Editing a nanobody against a Rhodobacterales toxin

The surface that the nanobody covered lay in the N-terminal half of a toxin from Rhodobacterales. It spanned a short strand and neighbouring helices, with aromatic and aliphatic side chains set among charged ones. All structures and binding effects described here were computed, and none were measured.

Target sequence: MPEIKFTNAARRDLKSIFTYSTRKWGQQQAKRYADQLFVHVEKIASDAVFSKNIPSTPRDLRQSSVGRHLIIFEQTDGQILIVRVLHEAMDITRHIGQSD

Starting nanobody: EVQLVESGGGLVQPGGSLRLSCAASGFDFVFLIIAWFRQAPGKEREFVAESRTPSSINYGASVVGRFTMSRDDSKNTVYLQMNSLRAEDTAVYYCAARDWLSDSTRYDYWGQGTLVTVSS

Predicted starting complex, target first:
Amino acid sequence: MPEIKFTNAARRDLKSIFTYSTRKWGQQQAKRYADQLFVHVEKIASDAVFSKNIPSTPRDLRQSSVGRHLIIFEQTDGQILIVRVLHEAMDITRHIGQSD
Amino acid sequence: EVQLVESGGGLVQPGGSLRLSCAASGFDFVFLIIAWFRQAPGKEREFVAESRTPSSINYGASVVGRFTMSRDDSKNTVYLQMNSLRAEDTAVYYCAARDWLSDSTRYDYWGQGTLVTVSS
């Protein structure tokens, strides 16, 4: 299974999602949702879930849906880099390209 | 700072069972990868099991099929159920943790260890 890494932006996204989910649903439900996201990240790395290219980006990025979010990632030999975790309603191109 | 406390070690006969626990504090548990390692006297530390999520667990080849790791996020605790114990399982068992979101794959947080002795 490829090595899984996260950009600084993706790390911030995940922590913000957990904070928001905790406020909205309480800590136990937020933990369950965070687990769902992390399980999906592992499924991306094992090529066990649907994903598709994001057209018209300067990087060779892919996306995969889980819950109310899109996981934006880059795949290279031996590595999956999680670039962002965006709410499904967000404009992907507006939010891609933020530096680590 | 992350703190890890192991418990449940002891003396057991070959073929017996033990359950180890590791209680964690000082962080958001959901972001931690938690693992069990062991070290027998005079030997290098050996990977035993690792939990990335409650449903994603990897095992070392020497223990697969005999040991079961589990994770209870509501109690900030991981467990190691050790069945069919053998003399070569005698070791100090350590709980270790790392931040899944970190770039480093090094386990930076370690418990004190709990001794398991398998002897007839």
């Amino acid at each position: 299974m490829p090595e899984i890494k996260f950009t600084n932006a993706a790390r911030r996204d995940l922590k913000s999602i957990f904070t928001y989910s905790t406020r909205k649903w309480g800590q136990q439900q937020a933990k369950r949702y965070a687990d769902q996201l992390f399980v999906h990240v592992e499924k991306i790395a094992s090529d066990a879930v649907f994903s598709k290219n994001i057209p018209s980006t300067p990087r060779d990025l892919r996306q995969s849906s889980v819950g109310r979010h899109l996981i934006i990632f880059e795949q290279t030999d031996g590595q999956i880099l999680i670039v962002r975790v965006l709410h499904e309603a967000m404009d992907i191109t507006r939010h891609i390209g933020q530096s680590d | 700072e992350v703190q890890l406390v192991e418990s449940g070690g002891g003396l057991v006969q070959p073929g017996g069972s033990l359950r180890l626990s590791c209680a964690a504090s000082g962080f958001d548990f959901v972001f931690l990868i938690i693992a069990w390692f062991r070290q027998a006297p005079g030997k290098e530390r050996e990977f035993v099991a690792e939990s990335r999520t409650p449903s994603s667990i990897n095992y070392g080849a020497s223990v697969v099929g005999r040991f079961t790791m589990s994770r209870d996020d509501s109690k900030n605790t991981v467990y190691l159920q050790m069945n069919s114990l053998r003399a070569e399982d005698t070791a100090v068992y350590y709980c270790a943790a790392r931040d899944w979101l970190s770039d480093s794959t090094r386990y930076d947080y370690w418990g004190q260890g709990t001794l398991v002795t398998v002897s007839s």

Residues are numbered sequentially along each chain, without an antibody scheme. At the start, the binder's CDR1 residues V30 and F31 lay against target F18, its CDR2 ran along target D35, F38, V39 and E42, and its CDR3 reached target F6, R11 and F38. Each mutant was made from the best design so far, called the baseline, and compared with it. Edits always refer to the binder.

The first mutant, R52→F/L101→D, was predicted to be severely damaging, and it could not be placed reliably on the target. R52 had only grazed target I4 and E42, whereas L101 had nestled among target F6, R11, K15 and F38. Burying a carboxylate beside two aromatic rings was probably costly, although either edit could have contributed.

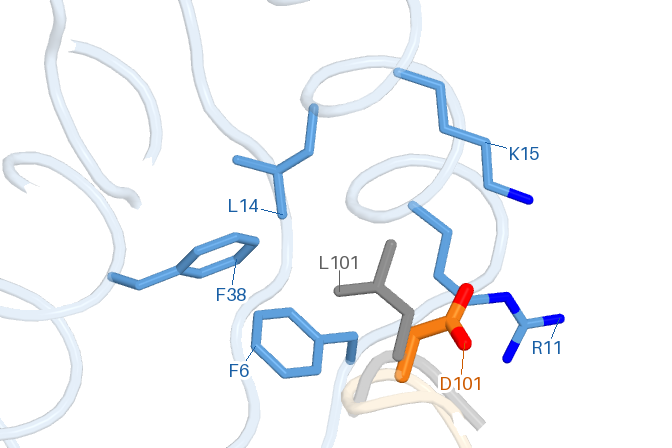
L101→D is laid onto the earlier pose near target F6, R11 and F38, with the old side chain gray, the new one orange and target residues blue. The close-ups each come from a single predicted structure, whose polar contacts are dashed; the text goes by what most predictions agree on, which may be fewer bonds.

T53→S gave a predicted loss. Threonine had rested against target F38 and V39, while serine formed a hydrogen bond to target D35 instead. The two differ by one methyl group, so that small nonpolar contact seemed to be worth more than the new bond.

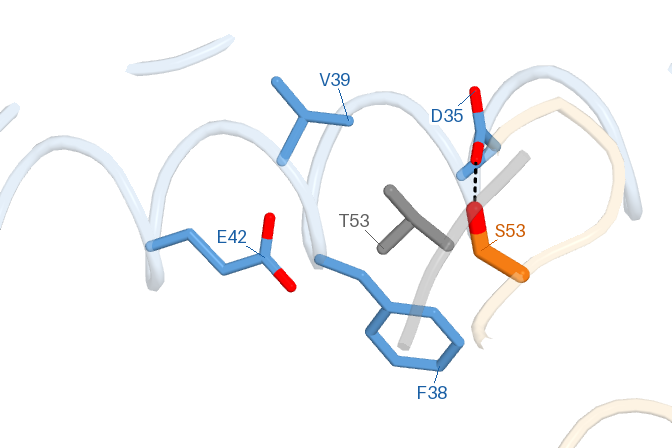
T53→S is shown with target D35, F38 and V39.

With L101→N/D103→E, the modelled interface deteriorated sharply and no dependable binding mode emerged. Asparagine put a polar amide where leucine had met the target's aromatic rings. Glutamate kept the charge behind D103's salt bridge to target R11 but carried it on a longer side chain. The loss of the leucine was the likelier cause, though it was not tested alone.

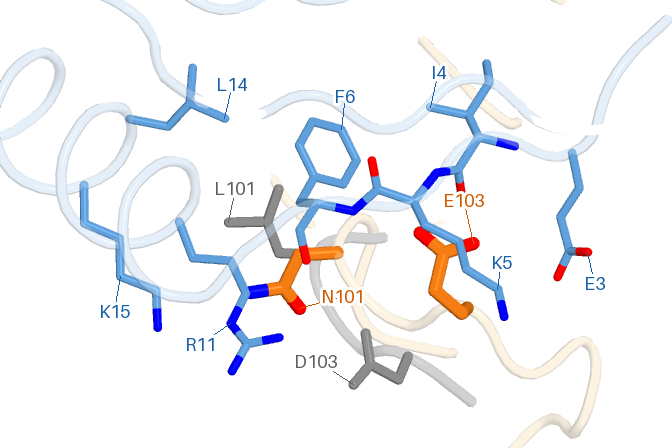
L101→N/D103→E is overlaid on the earlier pose near target K5, F6 and R11.

S55→G/S56→G was a far poorer predicted binder, with no trustworthy placement. S55 had merely brushed target V39, but S56 had made a hydrogen bond to target E42. The glycines removed that hydroxyl and may also have made CDR2 too flexible to hold its shape.

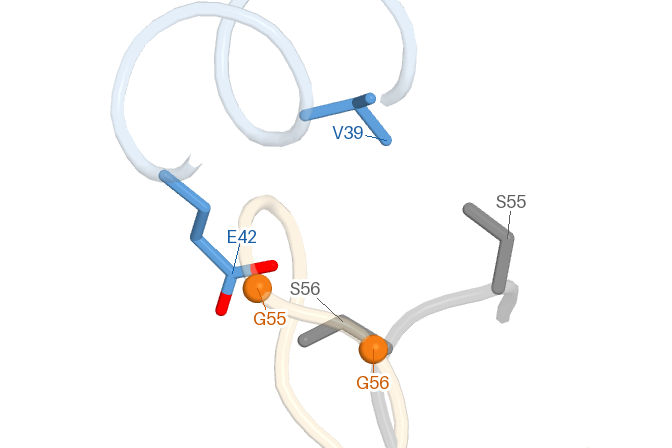
S55→G/S56→G is overlaid on the earlier pose beside target V39 and E42.

D28→I/I33→K/S55→T was predicted to be damaging. Position 28 lost its faint contact with target F18, position 33 had no lasting target contact before or after, and T55 only skimmed target D35 and V39. These small differences did not explain the result.

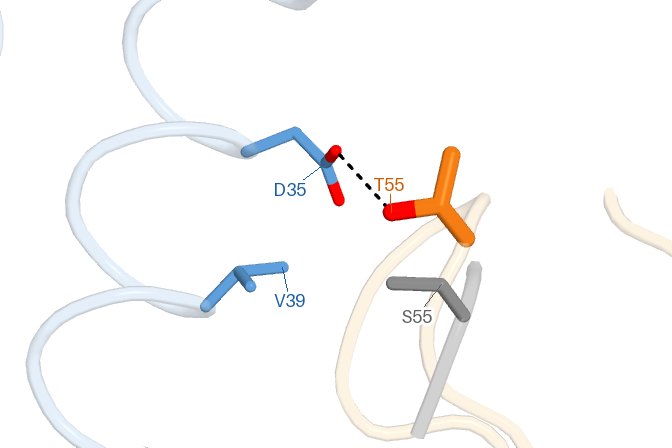
S55→T is shown beside target D35 and V39.

D28→I/L101→F produced a predicted gain and became the baseline. This time I28 settled against target F18, a more natural partner for isoleucine than for aspartate. F101 kept the leucine's contacts, including its backbone hydrogen bond to target R11, and also reached target L14. Both edits added nonpolar contact, so neither could be credited alone.

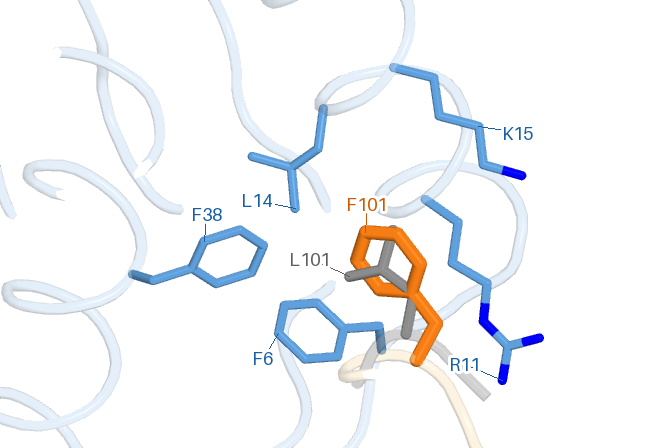
L101→F is shown among target F6, R11, L14, K15 and F38.

P54→S was predicted to be advantageous and was carried forward. Proline had simply leaned on target D35, whereas serine made hydrogen bonds to it through both backbone and side chain. Proline has no backbone NH to donate, so the edit plausibly gave the carboxylate partners it had lacked. Elsewhere, binder W100 gained contact with target I4.

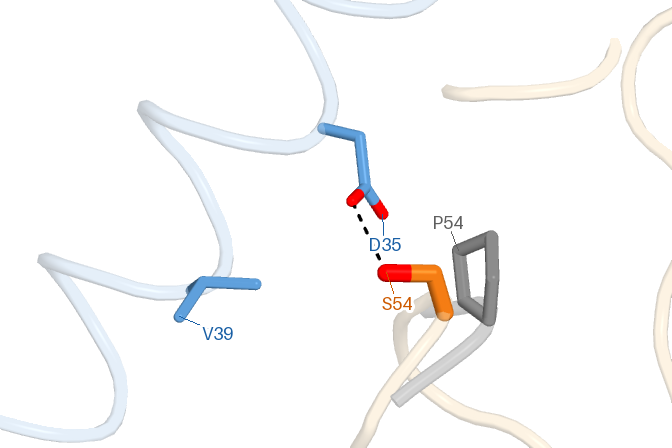
P54→S is shown with target D35 and V39.

The modelled interface deteriorated with I28→V/F101→W. V28 still met target F18, and W101 kept the phenylalanine's contacts while adding target K15. Binder V30 exchanged a contact with target K31 for one with D35. The contacts gave no clear cause, though valine offered less surface and tryptophan may have been too bulky.

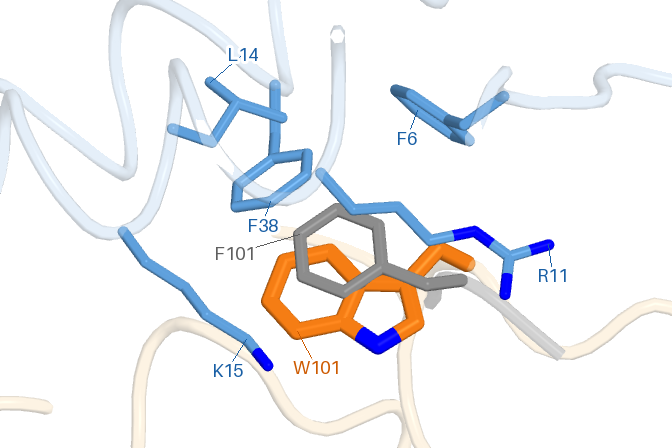
F101→W is shown among target F6, R11, L14, K15 and F38.

T53→A/F101→T/D103→Y brought a large predicted loss and left the binding mode unresolved. The edits trimmed the side chain lying on target F38 and V39, replaced the ring beside target F6 and L14 with a small polar group, and removed the charge paired with target R11. Any of the three could have mattered.

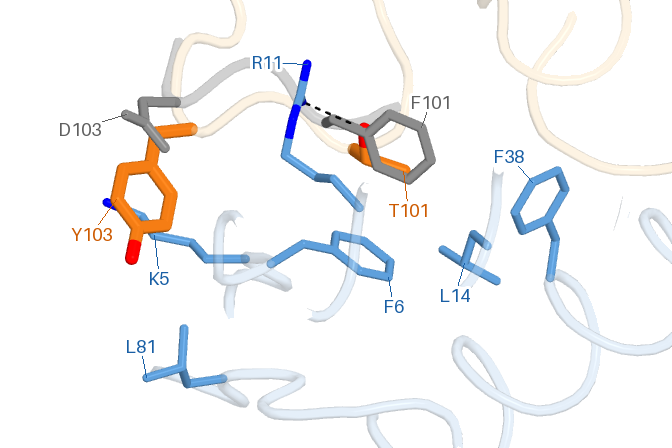
F101→T/D103→Y is shown with target K5, F6, R11 and F38.

I28→R/V30→S/T53→P was a poorer predicted binder, and it sat differently on the target. I28 and V30 had covered target F18, and T53 had covered F38 and V39. Now R28 formed a salt bridge with target D35 and lay on F38, S30 hydrogen bonded to target R11, and P53 hardly reached R11. The new polar bonds apparently did not make up for the original arrangement.

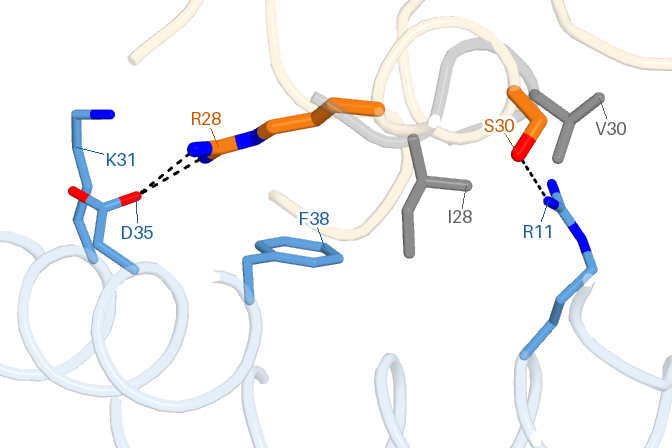
V30→S/I28→R is shown near target R11, D35 and F38, with the old binder laid onto the new pose.

S54→A/S56→H/F101→Y was predicted to be strongly damaging. A54 kept only the backbone bond to target D35, while H56 still hydrogen bonded to target E42. Y101 held on to target F6 and R11 but lost L14 and F38, perhaps because its hydroxyl was ill suited to those nonpolar neighbours. New contacts from binder V30 to target D35 and from binder W100 to target V41 did not compensate.

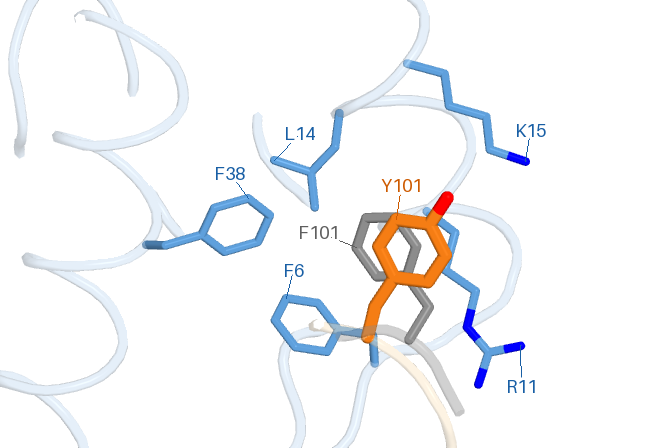
F101→Y is shown among target F6, R11, L14, K15 and F38.

A predicted loss followed I28→F/S56→G. F28 kept target F18 and added K15, and binder F27 also came to rest on F18. G56, however, gave up the hydrogen bond to target E42 and was left scarcely touching it. That loss may have outweighed the extra contact in CDR1.

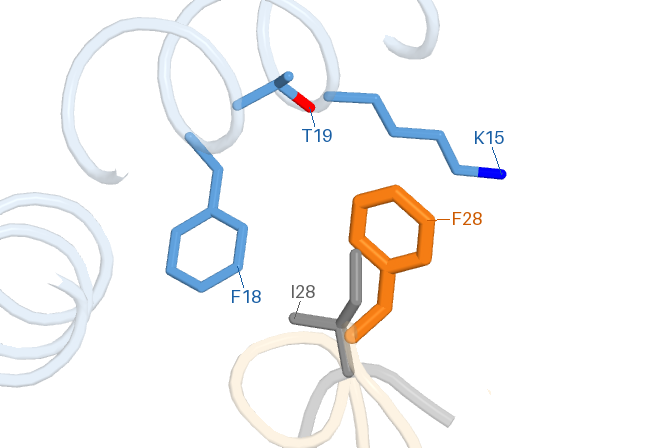
I28→F is shown beside target K15, F18 and T19.

V30→Y/W100→D/F101→I made a much poorer predicted binder, for which no convincing complex was found. W100 had stretched across target I4, F6, F38 and E42, so aspartate both removed a broad ring and put a negative charge near E42. Tyrosine added bulk where V30 had fitted against target F18, K31 and A34, and isoleucine changed the shape at 101. Their separate effects remained unknown.

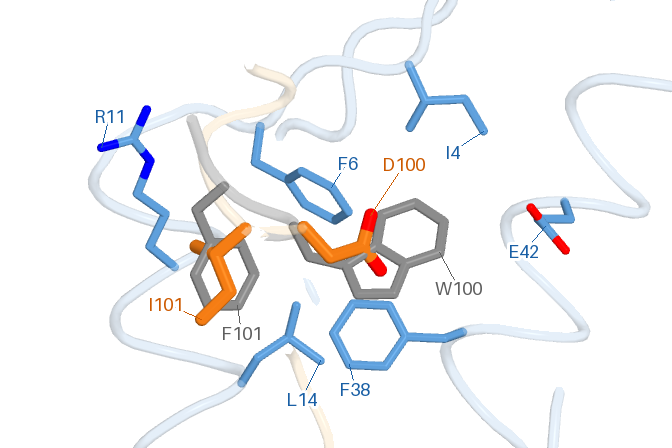
F101→I/W100→D is overlaid on the earlier pose near target I4, F6, F38 and E42.

S56→E was predicted to be damaging. Serine's hydrogen bond to target E42 gave way to a glutamate pressed against that same residue. Two negative charges now sat close together, and their repulsion, along with the missing bond, was the likely explanation.

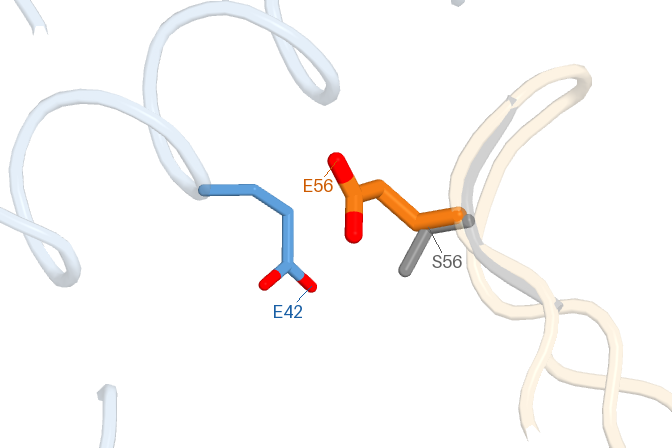
S56→E is shown beside target E42.

The modelled interface deteriorated greatly with I28→W/T53→M/W100→F, and the binder's position became uncertain. Larger side chains replaced I28 on target F18 and T53 on target F38 and V39, while a smaller ring replaced W100 over target I4 and F6. All three were hydrophobic, which suggested that size and shape mattered as well.

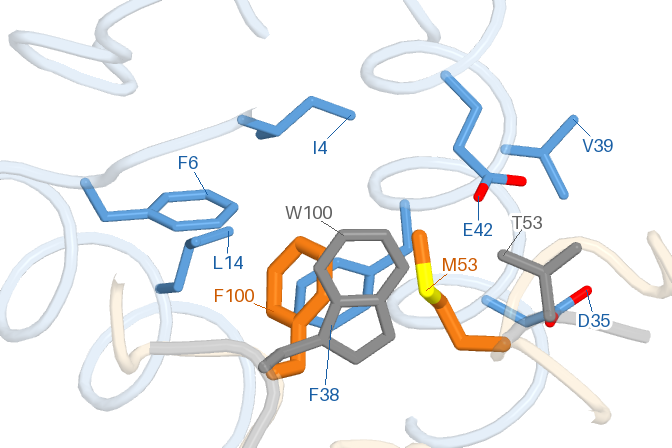
W100→F/T53→M is overlaid on the earlier pose near target I4, F6, F38 and V39.

I28→M/R52→G gave a large predicted loss, with no reliable fit to the target. In this baseline, R52 lay against target E42 and formed a salt bridge with it. Glycine erased that pairing and may have loosened CDR2. This seemed more disruptive than offering target F18 a methionine in place of isoleucine, but the edits were not separated.

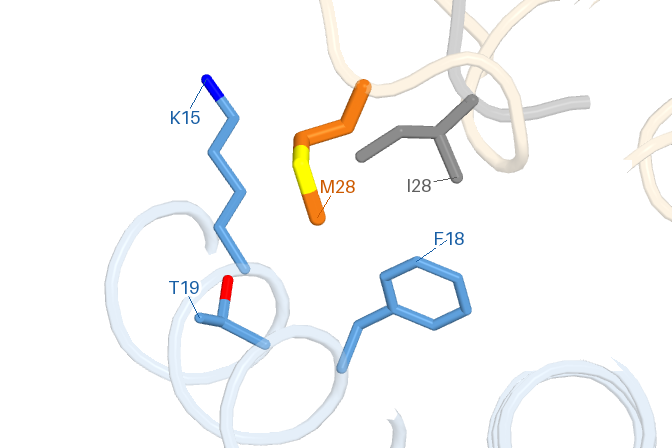
I28→M is shown beside target K15, F18 and T19.

With I33→K/N58→S/F101→L, the modelled interface improved, and the mutant became the baseline. Neither 33 nor 58 had a lasting target contact before or after. The restored leucine traded target L14 for K15 while keeping F6, F38 and its backbone bond to R11, and binder V30 gained contact with target D35. The contacts did not reveal the source of the gain. I33→K had also appeared in a losing mutant, a reminder that a combined result says little about each edit.

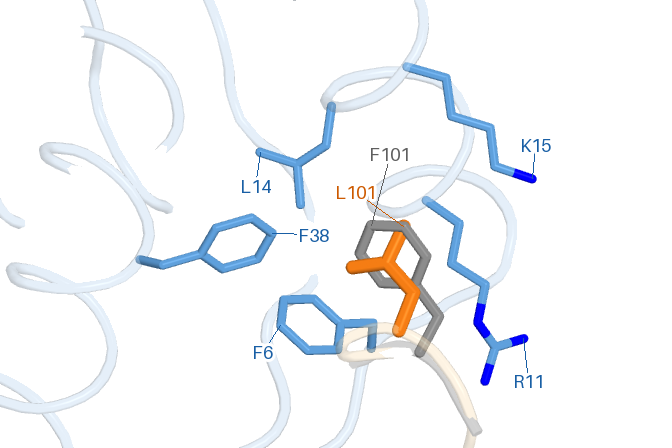
F101→L is shown among target F6, R11, L14, K15 and F38.

That mutant was the best design overall. It differed from the start by D28→I/I33→K/P54→S/N58→S and was a far better predicted binder, with a confidently modelled interface.

Final nanobody: EVQLVESGGGLVQPGGSLRLSCAASGFIFVFLKIAWFRQAPGKEREFVAESRTSSSISYGASVVGRFTMSRDDSKNTVYLQMNSLRAEDTAVYYCAARDWLSDSTRYDYWGQGTLVTVSS

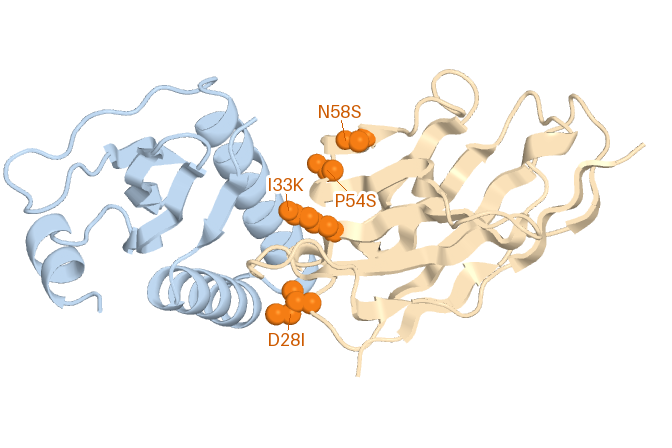
The whole final complex is shown with the target pale blue, the binder pale orange and the side chains that differ from the start as orange spheres.

Taken together, the predictions favored a binder that covered the target's nonpolar patch with closely fitting side chains. Binder W100 spanned target I4, F6 and F38, with leucine or phenylalanine at 101 next to it. I28 and V30 covered target F18, F31 lay on L14, K15 and F38, and threonine suited position 53, against F38 and V39, better than serine did.

Around that patch, the predictions favored complementary polar partners: binder S54 for target D35, R52 and S56 for E42, and D103 for R11. Of these, single edits supported the two serines most directly. The models argued against a negative charge at 56 and, less directly because the edits came in groups, against glycines in CDR2, replacing W100, and polar, beta-branched or very large residues at 101. Extra contacts did not reliably improve predicted binding when they came at the expense of these pairings.